# Design review: an antibody Fv against pyocin activator protein PrtN

Target, PrtN: MGKKQKGAYSVSTLLTRKEAAARLGITVMTLDAERSSGHLAYIQRKPGGKVWITEEAIAEYLARATHPARPELRRVKSLATRI

Starting Fv: VH: QVQLQQSGPELVRPGVSVKISCKGSGYTFSFYPIHWVKQSHAKSLEWIGVFYPALDDTNYNQKFKGRATMTVDKSSSTAYMELARLTSEDSAIYYCARDTPGARGIFALGYWGQGTSVTVSS VL: DIVLTQSPASLAVSLGQRATISCRASESLIYEDKNYLNWFQQKPGQPPKLLISAASNLESGVPARFIGSGSGTDFSLNIHPVEEDDTAMYFCQQNLDEPWTFGGGTKLEIK

Predicted complex (target, then binder):
């Protein structure tokens, strides 16, 4: 990616709401519901302000959406910490 | 579990600077802004400002702008706040705090460091 | 800056009774039907602890006897029944507009 780390520090890749929704193949309305439910991490400086979503947040969201084969990993609190 | 571990107490003379650290663990550091809050023994809490690691961006309470400098080191998941030109009025406990999603995705300061006492003595 | 005025400054309540703490904002704290007003508890030697977000949303691990209510400019924290562990300072705080501001605090004592 052309957004890779330069020199001694790194910069996170940031997506807008529209870009994140497109990446996930969902509507912006559905993305906003996933943000408000706590399923998708995002950055917003103030109410009504611009929303940013990191590539890492997208990856973690998709990892949590993966259904593990073993049912014990789905217990409410212990499964909530698995990605 | 989310933890914010702050540096130890500071006893300093007027006119110098102090730099306080706040190490985050148990979460993805870049996902959440770090806030800094001052509490004088007299009473109320004052918001100093916020640093957004993913944005490399800040906003300062105007009262502290020009004296407070917030930075981060992403590789160590550590935030810093430096306060310059200290006076006795800066003697206080300084907290770092992180947003947490409340019910239905509402954010508030749910995680706090243990506090760093700064005493400015003449 | 949005000013938050708490009352009373101190309150003594008998064990098992109701404590009511008020917070009044200098401007409305509503944006898109949400109230940007939070409540914190602070015991001596400890950082503030978040109790209530968005005026009425109880934070995880906080007992249900803490009830936040109100809207716009007028908010209250109700504690019922009051227990000995509730002896603390209580602060309201707004996160609608920067700088974020806190109320002056209310000291609650259990008698």
């Amino acid at each position: 990616m052309g957004k890779k780390q330069k020199g001694a520090y790194s910069v996170s890749t940031l997506l807008t709401r529209k870009e994140a929704a497109a990446r996930l193949g969902i509507t912006v309305m559905t993305l906003d519901a996933e943000r408000s439910s706590g399923h998708l991490a995002y950055i917003q400086r103030k109410p009504g302000g611009k929303v940013w979503i990191t590539e890492e947040a997208i990856a973690e969201y998709l990892a949590r959406a993966t259904h593990p084969a073993r049912p014990e990993l789905r217990r409410v609190k212990s499964l909530a910490t698995r990605i | 579990q989310v933890q914010l571990q702050q540096s130890g107490p500071e006893l300093v003379r007027p006119g110098v600077s102090v730099k306080i650290s706040c190490k985050g663990s148990g979460y993805t550091f870049s996902f959440y802004p770090i806030h800094w809050v001052k509490q004088s023994h007299a009473k109320s809490l004052e918001w100093i400002g916020v640093f957004y690691p993913a944005l490399d961006d800040t906003n300062y309470n105007q009262k502290f702008k020009g004296r407070a400098t917030m930075t981060v080191d992403k590789s160590s998941s550590t935030a810093y706040m430096e306060l310059a030109r200290l006076t006795s009025e800066d003697s206080a406990i300084y907290y770092c705090a992180r947003d947490t999603p409340g019910a239905r995705g509402i954010f508030a300061l749910g995680y706090w460091g243990q506090g760093t006492s700064v005493t400015v003595s003449s | 800056d949005i000013v938050l005025t708490q009352s009373p400054a101190s309150l003594a309540v008998s064990l098992g009774q109701r404590a009511t703490i008020s917070c009044r904002a200098s401007e409305s704290l509503i944006y898109e039907d949400k109230n940007y007003l939070n409540w914190f508890q602070q015991k001596p030697g400890q950082p503030p602890k978040l109790l209530i977000s968005a005026a009425s949303n109880l934070e995880s691990g906080v007992p249900a006897r803490f009830i936040g209510s109100g809207s716009g400019t007028d908010f209250s924290l109700n504690i019922h029944p009051v227990e000995e562990d509730d002896t603390a300072m209580y602060f309201c705080q707004q996160n609608l507009d920067e700088p974020w501001t806190f109320g002056g605090g209310t000291k609650l004592e259990i008698k």

Binder residues are labelled heavy or light and numbered sequentially along each chain. Residues without a chain label belong to the target.

The site combines a loop, Ala41 to Gly48, with nearby Leu14 and Trp52 and a helical patch at Glu56, Ala57 and Glu60. Heavy Phe31 lies on that patch, while heavy Tyr52, Leu55 and Asp57 gather around Arg45. Heavy Phe107 meets Tyr42, and the light chain covers Pro47.

All structures are computer models, and every binding effect is predicted from them, not measured.

## CDR-H2 and the light-chain edge

The heavy Tyr52Gln variant is predicted to loosen its grip on the target. The tyrosine packs against Ile43 and Arg45 and hydrogen-bonds to the Arg45 backbone, whereas the variant has no reliable pose. Glutamine can hydrogen-bond too, so the broad ring is probably what it fails to replace.

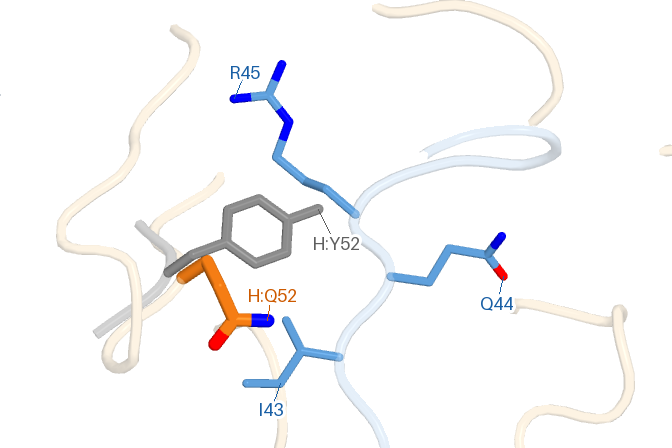
Heavy Tyr52Gln beside Ile43, Gln44 and Arg45, with the old side chain gray, the new one orange and target residues blue. Throughout, dashed lines are the polar contacts of just the one model drawn; the text counts only contacts that most of the models share.

Judged against the current lead, the heavy Leu55Arg variant's modelled hold is looser. Leucine sits among Leu14, Ile43, Arg45 and Trp52. The arginine's placement is uncertain, but a positive charge likely suits neither this greasy patch nor the neighbouring Arg45.

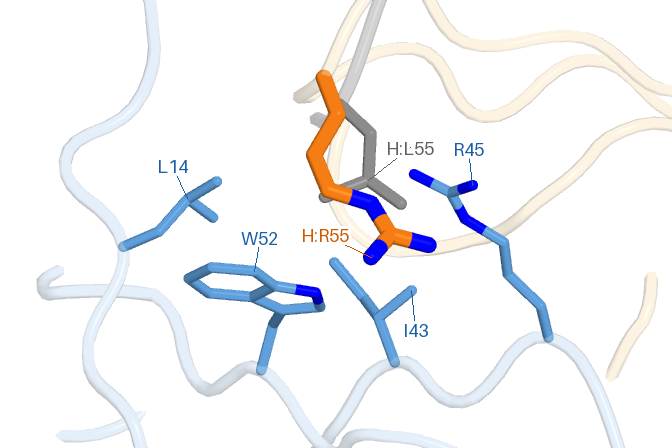
Heavy Leu55Arg, overlaid on the earlier pose, with Leu14, Ile43, Arg45 and Trp52.

With heavy Ala54Gly and light Tyr31Asn, predicted affinity probably sinks below the current lead's. The alanine grazes Ser12, Leu14, Ile43 and Thr54, and the tyrosine rests on Pro47 and Gly48. Both swaps remove nonpolar surface, but no dependable pose emerges, and either could be responsible.

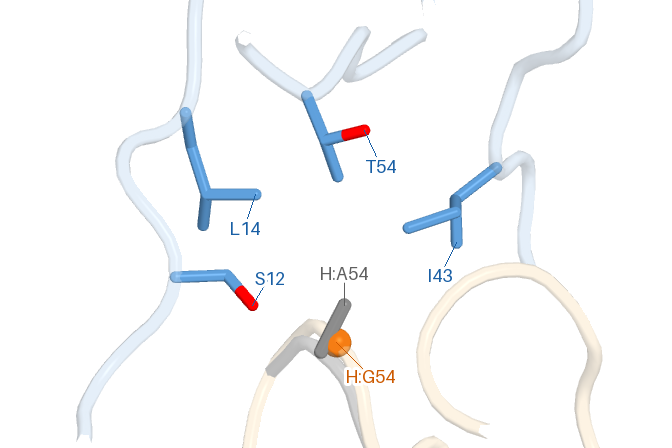
Heavy Ala54Gly, overlaid on the earlier pose, with Ser12, Leu14, Ile43 and Thr54.

The light Tyr31His variant's computed grip neither tightens nor loosens. Histidine keeps a ring against Pro47 and trades packing on Gly48 for a hydrogen bond to its backbone. The heavy Thr58 backbone also gains a bond to Arg45. Either flat ring appears adequate here, and the starting design remains the lead.

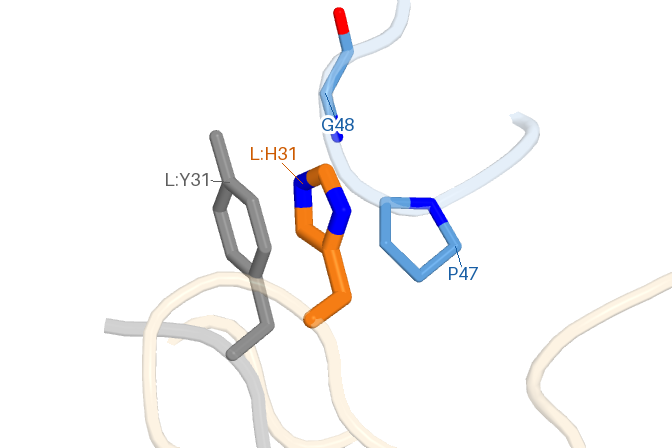
Light Tyr31His beside Pro47 and Gly48.

Heavy Ala54Val gives a looser predicted hold than the current lead. Alanine only brushes its neighbours, which might suggest spare room, yet the valine variant cannot be placed with confidence. A branched side chain may crowd this spot.

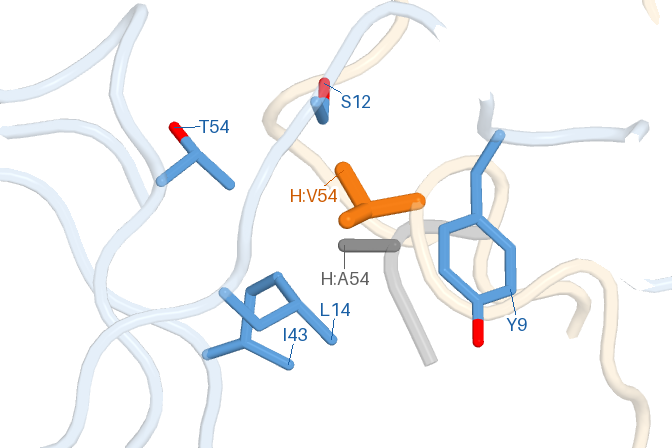
Heavy Ala54Val among Tyr9, Ser12, Leu14, Ile43 and Thr54.

## CDR-H1 and the other loops around the site

The heavy Phe31Lys variant's modelled affinity probably falls below the current lead's. Phenylalanine covers Ala41, Glu56, Ala57 and Glu60, while the lysine variant finds no settled pose. Despite its two glutamates, this patch seems to favor nonpolar cover over an opposite charge.

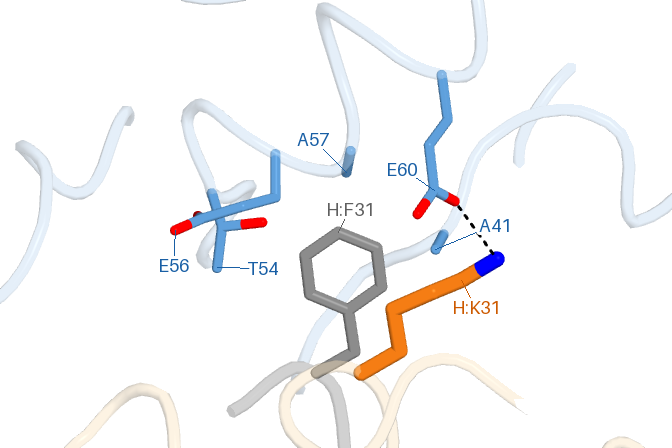
Heavy Phe31Lys with Ala41, Thr54, Glu56, Ala57 and Glu60.

Pairing heavy Ser30His with light Leu96Tyr loosens the predicted grip. The serine lightly touches Ser12 and Ile43, and the leucine packs on Pro47. Either bulkier replacement could cause crowding, but the modelled pose is too uncertain to tell.

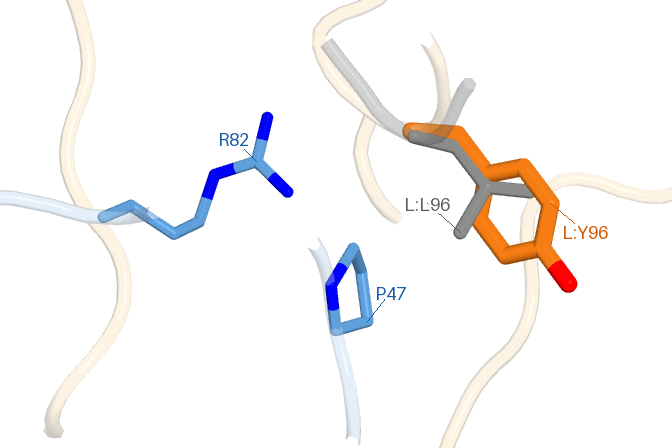
Light Leu96Tyr near Pro47 and Arg82.

Against the current lead, the variant with heavy Phe31Leu and heavy Leu55Met has a far firmer computed hold. The new leucine covers the same residues as the phenylalanine. Methionine keeps Leu14 and Ile43, though it loses the packing on Arg45 and Trp52 in this model.

Hydrogen bonds also appear between the backbones of heavy Ala54 and Ser12, and from framework residue heavy Lys74 to the Ser10 backbone. The smaller leucine and flexible methionine may let the heavy chain settle closer, although neither can be credited alone. Both are carried forward in the new lead.

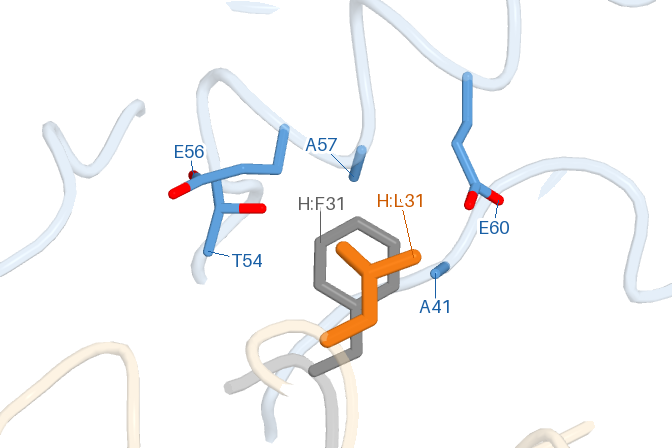
Heavy Phe31Leu with Ala41, Thr54, Glu56, Ala57 and Glu60.

The heavy Leu31Met variant's predicted affinity probably stays level with the current lead's. Methionine keeps Glu56, Ala57 and Glu60 but leaves Ala41, and the bond between heavy Ala54 and Ser12 disappears. New packing of heavy Thr28 on Glu56 and heavy Phe107 on Gln44 may compensate. The leucine stays.

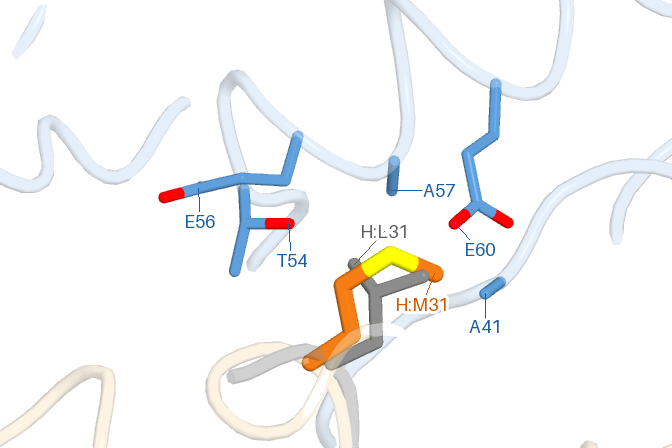
Heavy Leu31Met with Ala41, Thr54, Glu56, Ala57 and Glu60.

Heavy Ser30Thr tightens the modelled grip. In the current lead, serine only skims Glu56, whereas threonine hydrogen-bonds to it. Both carry a hydroxyl, so the added methyl plausibly holds that group facing the carboxylate. This variant becomes the lead.

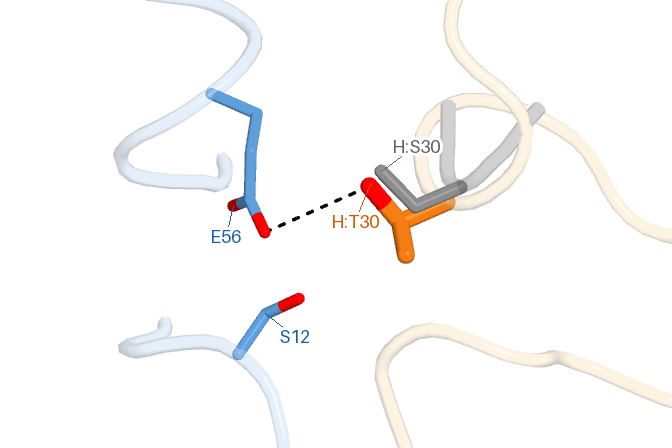
Heavy Ser30Thr beside Ser12 and Glu56.

## The rim and the Tyr42 contact

With heavy Asp56Gly and heavy Phe107His, the predicted hold is neither firmer nor looser than the current lead's. The aspartate grazes Val11, and glycine grazes Tyr9 instead. Histidine preserves the packing on Tyr42, suggesting that another ring can serve, and heavy Met55 gains contact with Arg45. Neither swap is kept.

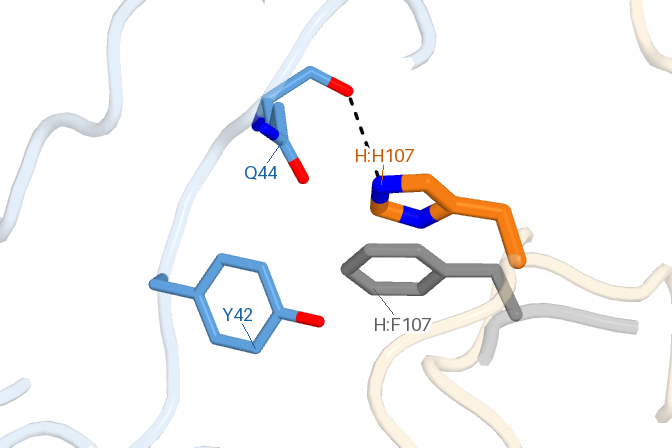
Heavy Phe107His beside Tyr42 and Gln44.

Combining heavy Asp56Gly with light Ile30Leu probably drops the computed affinity below the current lead's. Glycine again brushes Tyr9 and heavy Met55 again reaches Arg45, but heavy Thr30 loses its bond to Glu56. That loss may account for the decline. Light position 30 has no lasting target contact with either side chain, and the contacts do not show which swap is responsible.

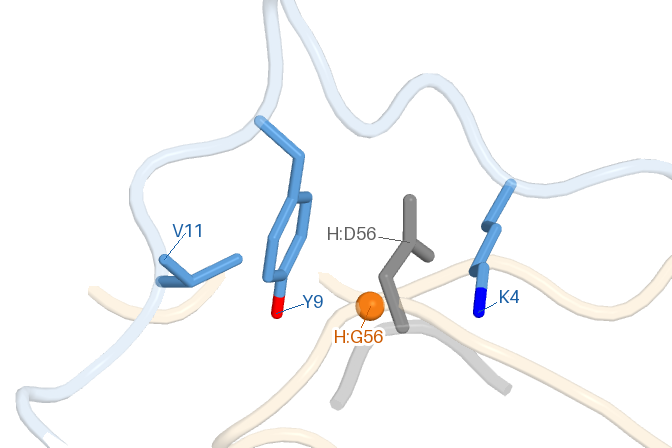
Heavy Asp56Gly near Lys4, Tyr9 and Val11.

The light Glu32Asp variant's grip is predicted to be about unchanged. Neither acid engages the target consistently, so shortening the side chain while keeping its charge has little to disturb. The lead keeps its glutamate.

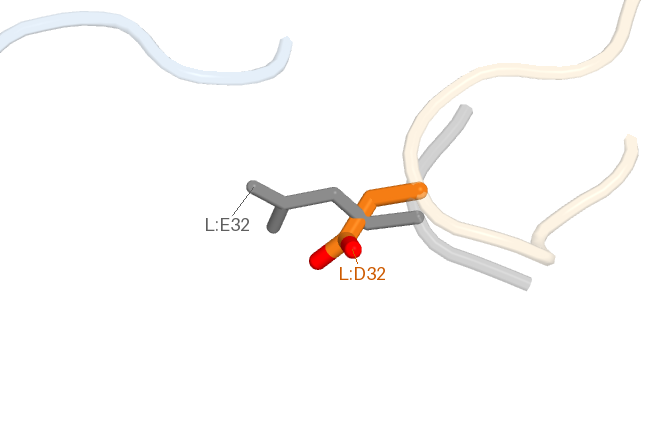
Light Glu32Asp, with no target residue close enough to be drawn.

## Heavy positions 31 and 55, and CDR-H3

Judged against the current lead, heavy Leu31Phe with heavy Met55Val gives a far looser modelled hold. In the lead, the leucine covers Ala41, Glu56 and Ala57, and the methionine reaches Leu14, Ile43 and Trp52. The variant has no trustworthy pose. Restoring the ring may undo the close fit, and valine may be too short for its patch, but their effects cannot be separated.

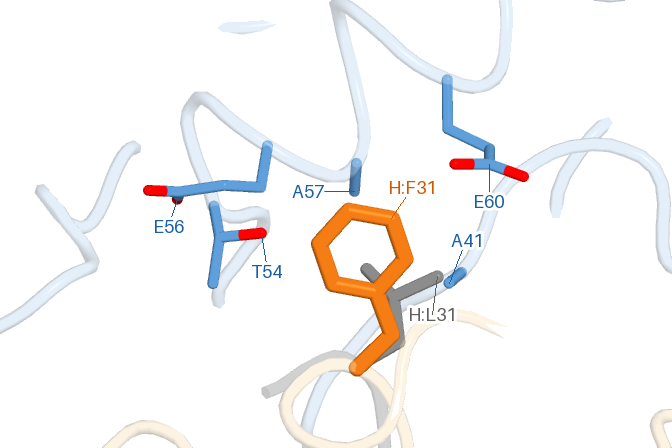
Heavy Leu31Phe with Ala41, Thr54, Glu56, Ala57 and Glu60.

The heavy Leu31Gln variant's predicted affinity probably sinks far below the current lead's. Glutamine still packs on Glu56 and Ala57 and adds a hydrogen bond to Glu60, but it leaves Ala41. The bonds from heavy Thr30 to Glu56, heavy Ala54 to Ser12 and heavy Lys74 to Ser10 all vanish. Since similarly sized methionine is tolerated, the polar tip probably unsettles the heavy chain's fit.

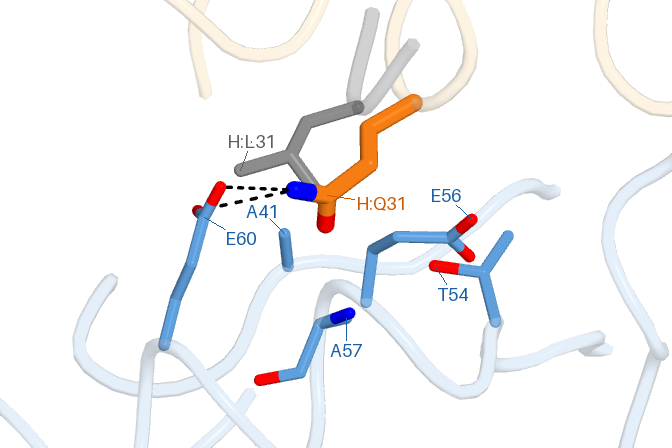
Heavy Leu31Gln with Ala41, Thr54, Glu56, Ala57 and Glu60.

Heavy Gly105Lys with heavy Phe107Glu loosens the computed grip. The glycine only brushes Tyr42, and lysine packs on Ser36 instead. Glutamate gives up the phenylalanine's packing on Tyr42 and finds no stable partner. Losing the ring is a plausible cause, though the lysine may contribute.

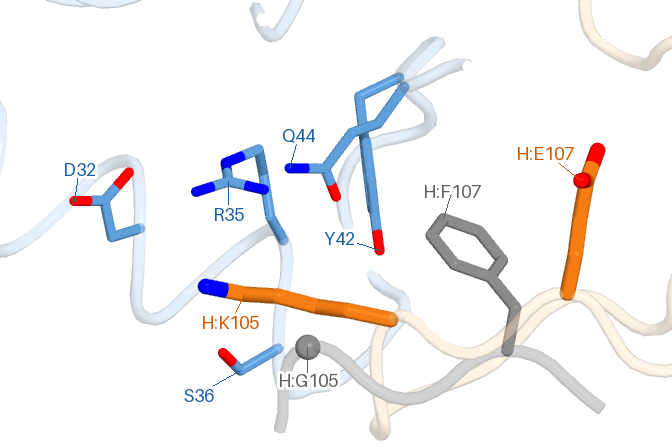
Heavy Gly105Lys and Phe107Glu with Asp32, Arg35, Ser36, Tyr42 and Gln44.

## The resulting design

The best design carries heavy Ser30Thr, Phe31Leu and Leu55Met. It is predicted to bind far better than the starting Fv, and its interface is modelled with confidence.

Final Fv: VH: QVQLQQSGPELVRPGVSVKISCKGSGYTFTLYPIHWVKQSHAKSLEWIGVFYPAMDDTNYNQKFKGRATMTVDKSSSTAYMELARLTSEDSAIYYCARDTPGARGIFALGYWGQGTSVTVSS VL: DIVLTQSPASLAVSLGQRATISCRASESLIYEDKNYLNWFQQKPGQPPKLLISAASNLESGVPARFIGSGSGTDFSLNIHPVEEDDTAMYFCQQNLDEPWTFGGGTKLEIK

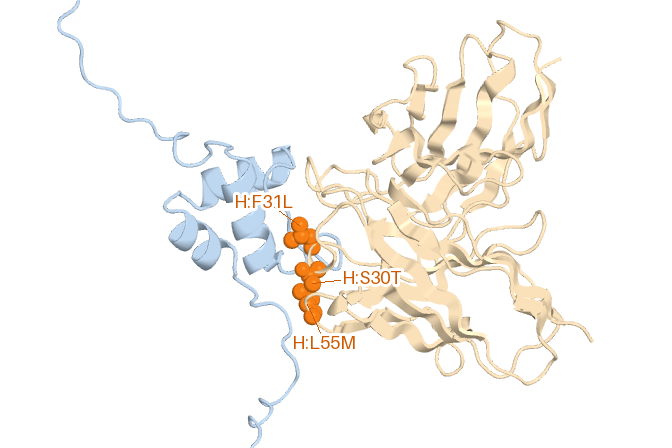
The whole final complex, with the target pale blue, the binder pale orange and side chains that differ from the start as orange spheres.

## What PrtN wants from a binder

On the helical patch, the predictions favor a medium-sized nonpolar side chain, leucine or methionine, at heavy 31. Hydrogen bonds to the glutamates come from its neighbours, heavy Thr30 to Glu56 and heavy Thr28 to Glu60.

Around Leu14, Ile43 and Trp52, the favored combination is methionine at heavy 55, small alanine at heavy 54 and tyrosine at heavy 52. Heavy Asp57 forms a salt bridge with Arg45, and heavy Lys74 bonds to the Ser10 backbone, though neither position is varied here.

Rings appear to suit the target's loop, with phenylalanine or possibly histidine at heavy 107 against Tyr42, and tyrosine or histidine at light 31 against Pro47. Light Tyr36 and Leu96 complete the cover on that proline.

The predictions argue against lysine or glutamine at heavy 31, glutamine at heavy 52, valine at heavy 54 and arginine at heavy 55. They favor keeping the nonpolar packing and the hydrogen bonds around it together, rather than trading them for a single new polar contact.